Changing a nanobody against a DUF488 domain-containing protein

Target, a DUF488 domain-containing protein: MFLYTLQLAKYRWLSDTRAFLLDTTVKTGNPLFAPSWELVTGIKSKTLTEDEYTAGYYTLMRKSFVDHTPEWLALFSHPVVVLGCYCPAGNFCHRHLLTDILEKIAIQERFHFVRGGEITSKEQLDSLIEFWNKEFE

Starting nanobody (VHH), numbered sequentially along the chain: QVQLVESGGGLVQPGGSLRLSCAASRSISSFIFVGWYRQAPGKERESVASHFSTGRINYADSVKGRFTISRDNAKNTVYLQMNSLKPEDTAVYYCTTVASGSGTASWGQGTQVTVSS

Predicted complex (target, then binder):
Amino acid sequence: MFLYTLQLAKYRWLSDTRAFLLDTTVKTGNPLFAPSWELVTGIKSKTLTEDEYTAGYYTLMRKSFVDHTPEWLALFSHPVVVLGCYCPAGNFCHRHLLTDILEKIAIQERFHFVRGGEITSKEQLDSLIEFWNKEFE
Amino acid sequence: QVQLVESGGGLVQPGGSLRLSCAASRSISSFIFVGWYRQAPGKERESVASHFSTGRINYADSVKGRFTISRDNAKNTVYLQMNSLKPEDTAVYYCTTVASGSGTASWGQGTQVTVSS
Repeated sequence: MFLYTLQLAKYRWLSDTRAFLLDTTVKTGNPLFAPSWELVTGIKSKTLTEDEYTAGYYTLMRKSFVDHTPEWLALFSHPVVVLGCYCPAGNFCHRHLLTDILEKIAIQERFHFVRGGEITSKEQLDSLIEFWNKEFE
Repeated sequence: QVQLVESGGGLVQPGGSLRLSCAASRSISSFIFVGWYRQAPGKERESVASHFSTGRINYADSVKGRFTISRDNAKNTVYLQMNSLKPEDTAVYYCTTVASGSGTASWGQGTQVTVSS
């Protein structure tokens, strides 16, 4: 699996590509991968530190994985996955924490995994699409 | 798409045994995951047993030591051996798989297991 991250406002960039977009947001996203409302409120109001948020998110995701293992592993059966959240590129965001979690699972289960990084421009994406088309020809 | 058909459910007395089978429409050697879930009336579906392509196996604490997941790649079949059955094991049992490249999990329609005197 080639894994990327994207600011979700740019989701239309992925239209007609082979990339599978996973919306990880609380309101519109897949709840298996989304943070809790308490985590989102706590980090925005600064009643939680980033470290406390990270620990809380890992706790949620551990339970989600145990309860919904086949849905989690279905992500690894996609050749290209893009994790979406509304936070700007470079900012603290659970889509980056989820990337770390997916990498740990891939190491444990010996899945092919490549950390592709954040997609930040259409020009970068156009190059990636050409790469994906050749890789999965 | 993988089609899964469970069989081997039924009525059994407490302390009895059943073996569930899950026949797959495709070779299971390419599956990255096979598992058994169950759902009792009024309860959420729960994990029972998981078998990863690495050979790693997990069981729910409530069934550990009594249930055994296995797979037979030659027969394209996943099994759940259920021993020392209890009334609390009464549920519909679902087999589930993730095939390489599928992008989704496949689920069977389920088989009823009833443990009652």

Every structure here is a prediction, and all binding outcomes are inferred from those models rather than measured.

The first step, F33P+F52I+G101E, is predicted to diminish binding sharply, so the starting design stays the parent. In the parent, F33 (CDR1) and F52 (CDR2) cover a target helix around T69 and L73, while G101 (CDR3) makes a backbone hydrogen bond with target S77. The variant cannot be placed reliably on the target. Losing two aromatic rings is a plausible cause, but the three changes cannot be separated.

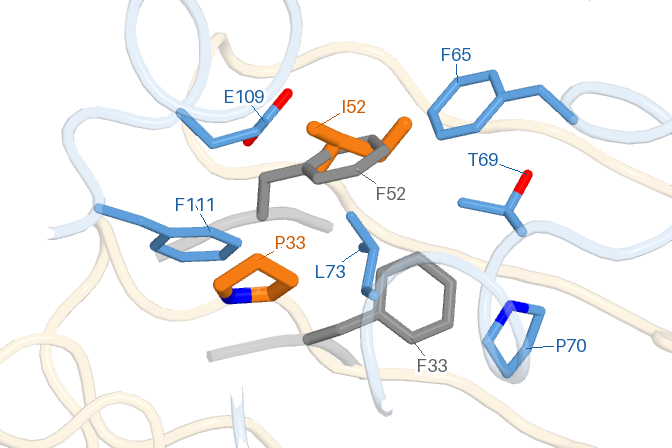
F52I and F33P near target F65, T69, P70 and L73, with old side chains gray, new ones orange and target residues blue. Each close-up shows one of several predicted models, with close polar atoms joined by dashes; the description keeps to bonds found in a majority of the models.

T54E is predicted to diminish binding and is dropped. In CDR2, T54 hydrogen-bonds to target E109 and rests against E109 and R110. Glutamate instead puts one negative charge beside another, which probably repels. The binder also loses F52's contact with target L73 and G103's hydrogen bonds to target S77 and H78.

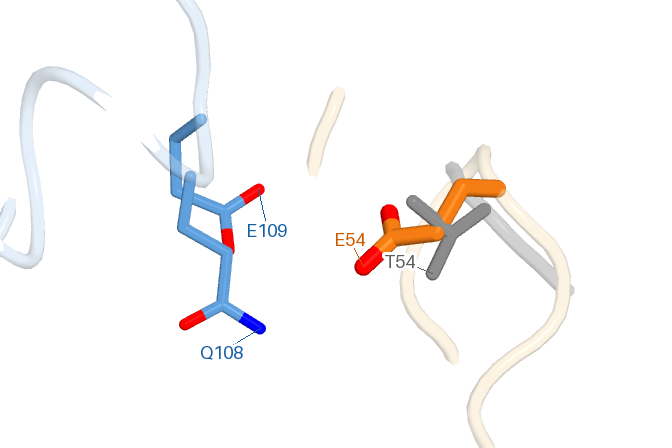
T54E beside target Q108 and E109, with the old binder laid onto the new pose.

With R56V+T96K+G101N, predicted binding diminishes greatly, and the parent stands. Valine cannot make the salt bridge from R56 (CDR2) to target E109, and lysine brings length and charge where T96 (CDR3) meets target P70. Either could hurt, as could replacing G101, but the modelled complex is too uncertain to tell.

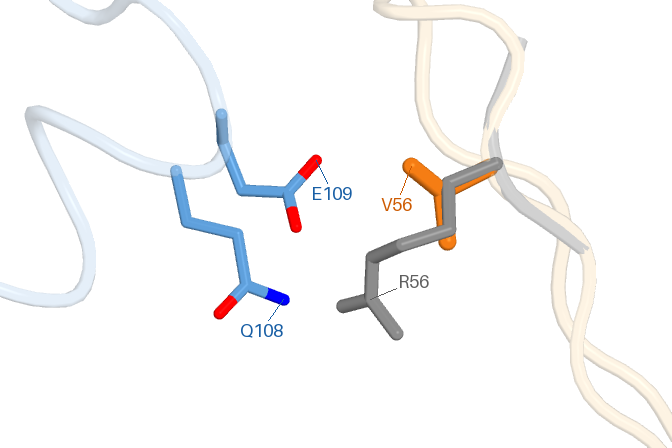
R56V near target Q108 and E109, with the variant laid onto the parent's pose.

A99K leaves predicted binding about level and is not kept. This CDR3 alanine only grazes target S77. The lysine hydrogen-bonds to S77 through its backbone while binder G103 loses its own bond there, so the loop seems to trade one contact for another.

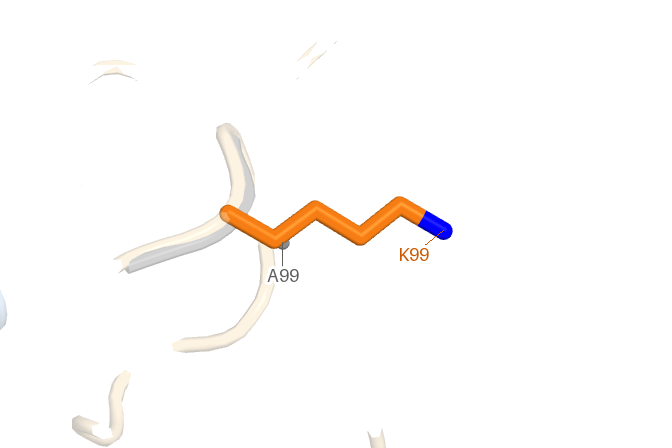
A99K, with no target residue close enough to be drawn.

S102K makes little predicted difference to binding, so the parent is unchanged. Here too, a marginal CDR3 contact with target S77 becomes a backbone hydrogen bond. The binder gains contacts with target V66, D67 and Q108, but I32 leaves target L73 and framework R45 loses its salt bridge to target E71. These shifts may cancel.

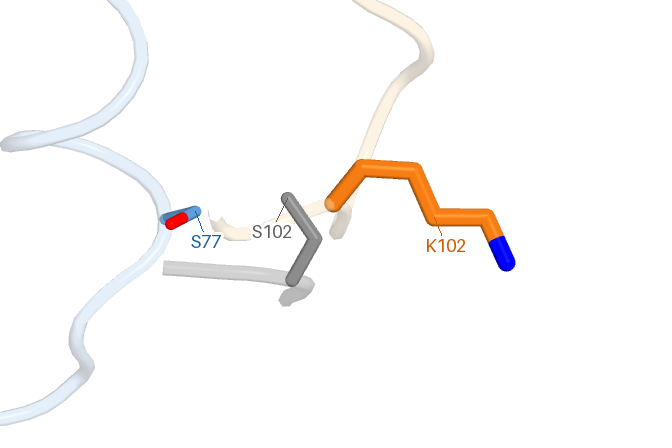
S102K beside target S77.

T54S is predicted to boost binding and becomes the parent. Serine keeps the hydroxyl and the hydrogen bond to target E109, and swaps the side-on contact with target R110 for a backbone hydrogen bond. That bond may help in this setting, though the contacts do not clearly explain the gain. Binder R45's salt bridge to target E71 disappears, suggesting it is dispensable.

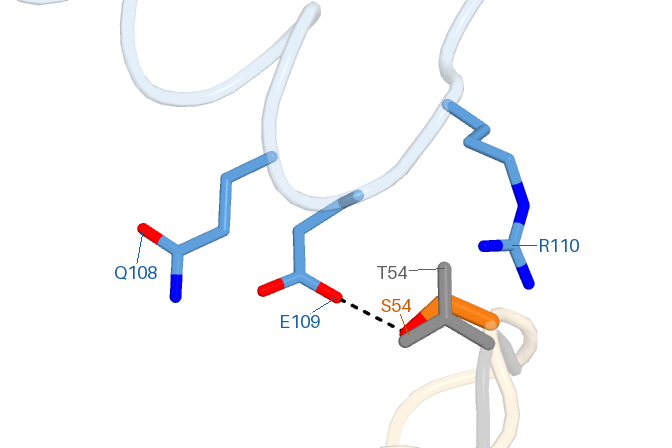
T54S with target Q108, E109 and R110.

G103T brings a predicted boost in binding and is carried forward. The CDR3 glycine offers backbone hydrogen bonds to target S77 and H78, where the helix gives way to a loop, whereas threonine nestles against both. Binder S102 now bonds to S77, V98 reaches target A74, and framework S47 meets target V66. A small branched side chain appears to fill space that glycine leaves empty.

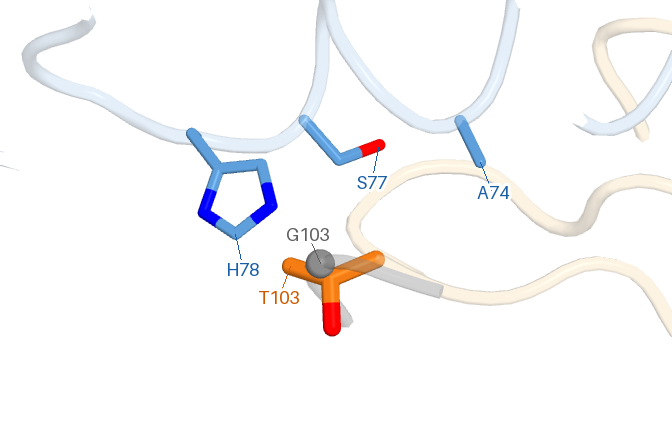
G103T with target A74, S77 and H78.

For F52Y+S102H+T103N, the prediction is diminished binding, and the step is discarded. Tyrosine retains target T69, L73 and E109 but loses F65, perhaps because its hydroxyl suits that oily spot poorly. H102 preserves the backbone bond to target S77, while N103 touches only target H78, giving up S77. Either loss could be responsible.

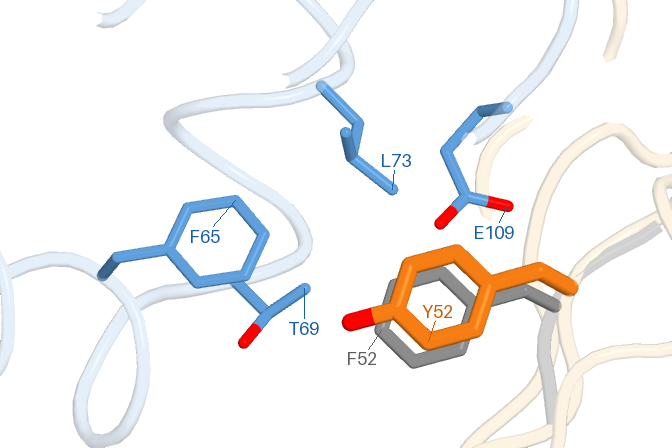
F52Y with target F65, T69, L73 and E109.

G101S is predicted to diminish binding and is left behind. In the current parent G101 only brushes target S77, and serine makes no consistent contact, although binder S100 gains a backbone bond to S77. The contacts explain little. Glycine may allow a CDR3 backbone shape that residues with side chains find harder to adopt.

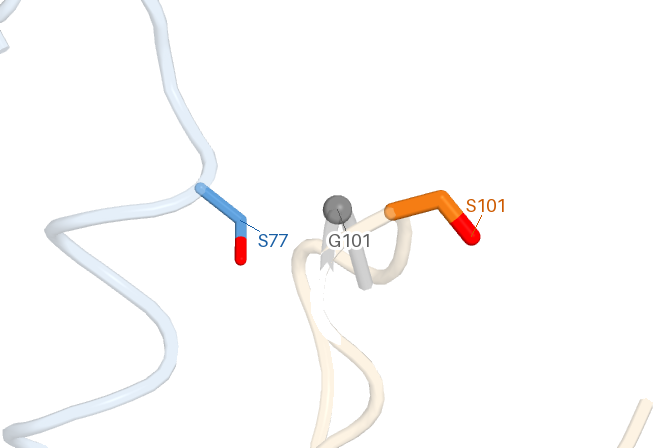
G101S near target S77.

Together, S53G+S54T+A99L are predicted to boost binding, giving a new parent. The restored T54 still hydrogen-bonds to target E109 and again leans on R110. G53 (CDR2) and L99 lose their predecessors' faint contacts with target F111 and S77, and framework E44 comes near the like-charged target D67. None of this clearly accounts for the gain. Since serine did better earlier, threonine cannot simply take the credit, and loop shape may be involved.

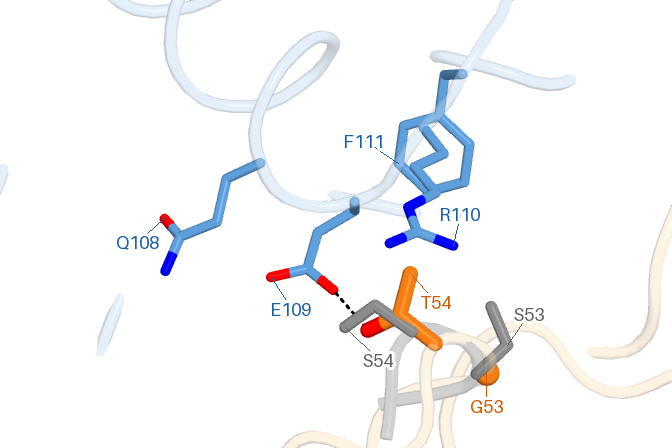
S54T and S53G near target Q108, E109, R110 and F111.

Predicted binding holds roughly steady with I32L, which is not adopted. Both CDR1 residues sit against target L73 and F111. They are equally sized and hydrophobic, and this patch seems indifferent to where the side chain branches.

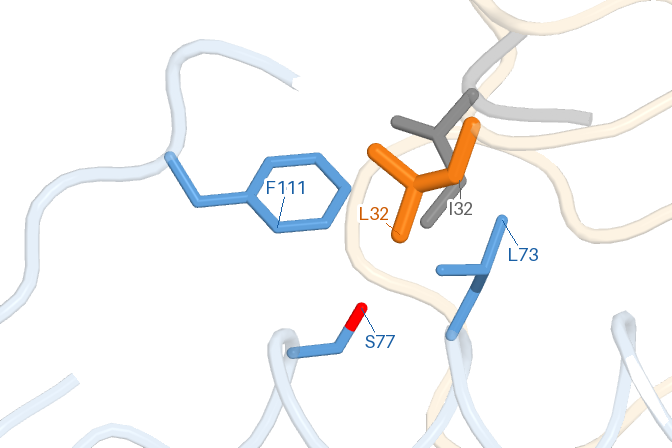
I32L with target L73, S77 and F111.

F33Y+F52L+T54G diminishes predicted binding, so the parent stays. Y33 keeps the contacts with target T69, P70 and L73, but the smaller L52 no longer reaches target F65 or T69, and G54 loses its hold on target E109 and R110. New framework bonds, E44 to target K63 and W107 to target E71, apparently do not compensate. The CDR2 losses are the likelier cause, though no change is isolated.

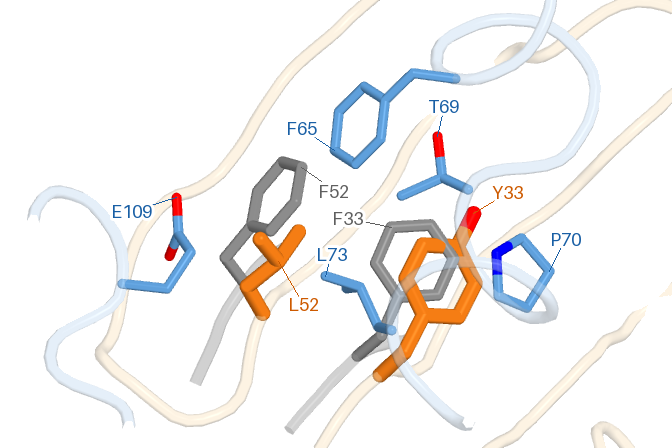
F33Y and F52L with target F65, T69, P70, L73 and E109.

F52K is predicted to diminish binding and is set aside. Lysine forms a salt bridge with target E109 but abandons target F65, T69 and L73, and binder T54 loses its hydrogen bond to E109. As a lone change, it suggests that covering this largely hydrophobic surface is worth more than an extra charge pair.

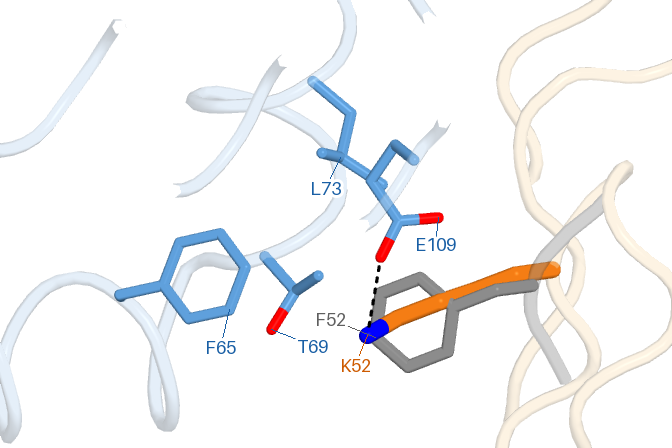
F52K with target F65, T69, L73 and E109.

T54K is predicted to diminish binding severely and is rejected. Although opposite in charge to target E109, lysine finds no lasting contact, and threonine's interactions with target E109 and R110 are gone. With both glutamate and lysine faring poorly, the site seems to need a short hydrogen-bonding side chain more than a charge.

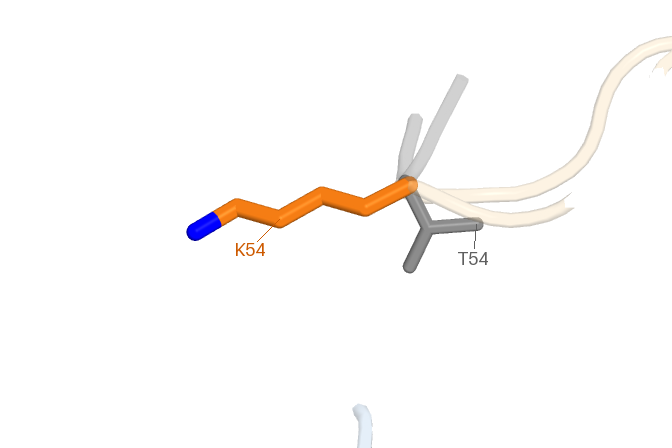
T54K, with the old binder laid onto the new pose and no target residue close enough to be drawn.

Under I32D+F33L+R56Q, modelled binding diminishes steeply, and the parent remains. Aspartate puts a charge where I32 meets target L73 and F111, leucine removes the ring over target T69, P70 and L73, and glutamine cannot reproduce R56's salt bridge to target E109. All three are plausible liabilities, but no dependable binding arrangement emerges to distinguish them.

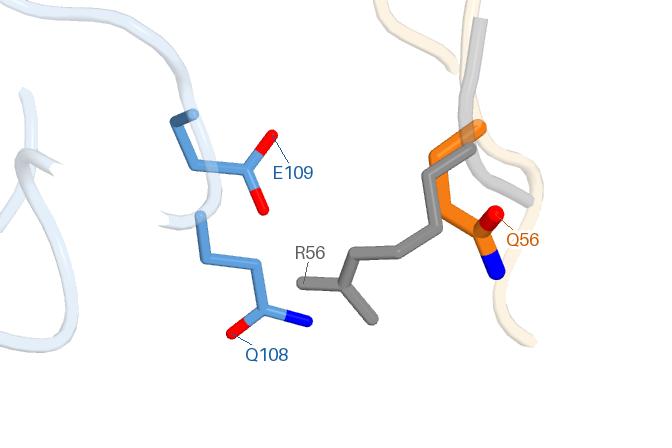
R56Q near target Q108 and E109, with the variant laid onto the parent's pose.

F33M+T103V+T104W is expected to diminish binding and is not retained. M33 still touches target T69, P70 and L73, V103 still meets target S77 and H78, and W104 (CDR3), like the threonine it replaces, only skims target A74. The unchanged partners leave the drop unexplained. The lost ring, the lost hydroxyls or tryptophan's bulk could each contribute.

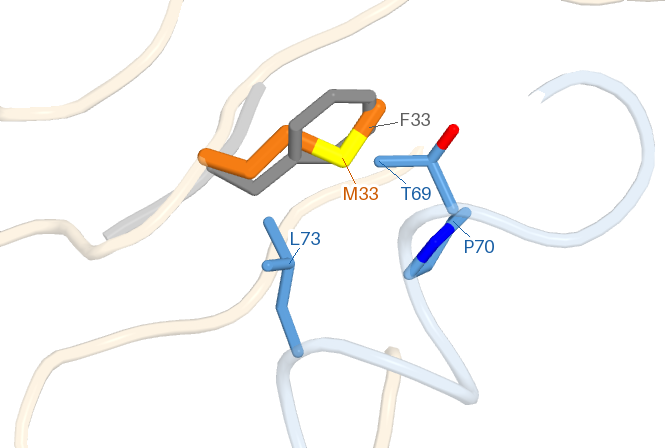
F33M with target T69, P70 and L73.

G101A, too, is predicted to diminish binding and is dropped. Alanine is as peripheral to target S77 as glycine, yet binder I32 loses target L73, and framework Y37 loses both target P70 and its hydrogen bond to the T69 backbone. Binder S47 gains a bond to target D67. Such distant effects from one methyl group fit the idea that glycine lets CDR3 seat the nanobody well.

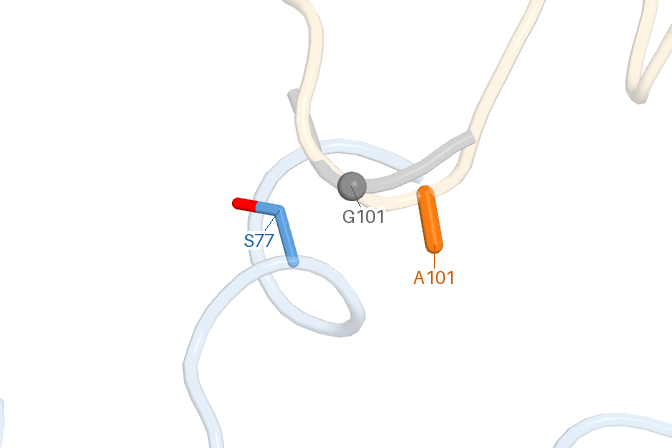
G101A near target S77.

The best design overall is the parent produced by S53G+S54T+A99L. It differs from the start by S53G+A99L+G103T, has a confidently modelled interface and is predicted to bind far better.

Final nanobody: QVQLVESGGGLVQPGGSLRLSCAASRSISSFIFVGWYRQAPGKERESVASHFGTGRINYADSVKGRFTISRDNAKNTVYLQMNSLKPEDTAVYYCTTVLSGSTTASWGQGTQVTVSS

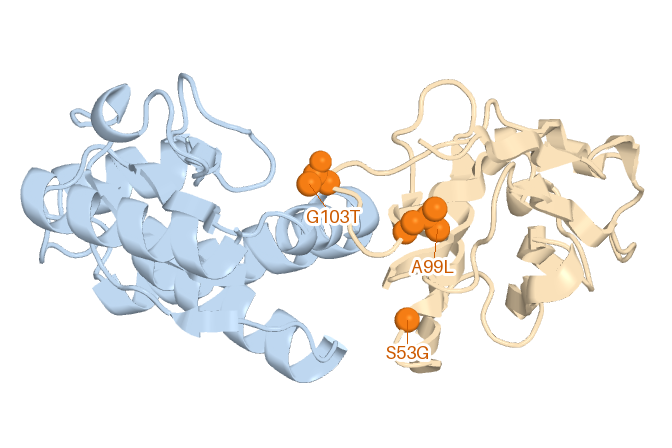
The whole final complex, with the target pale blue, the binder pale orange and side chains that differ from the start as orange spheres.

The predictions favor a binder that covers the target helix bearing F65, T69, P70 and L73 with hydrophobic side chains. On the binder, that means phenylalanine at 52, isoleucine or leucine at 32, and probably phenylalanine at 33, though that position was never changed alone. Binder Y37, T96, V98, A105 and W107 also gather around target P70, with Y37 hydrogen-bonding to target V66 and T69.

At target E109, the models favor serine or threonine at binder position 54, alongside the salt bridge from R56, whose value is likewise not isolated. Toward target S77 and H78, they favor threonine at binder position 103 and glycine at 101, while 99 and 102 tolerate lysine without a clear gain. They argue against either charge at 54, trading the ring at 52 for a salt bridge, and even a small side chain at 101.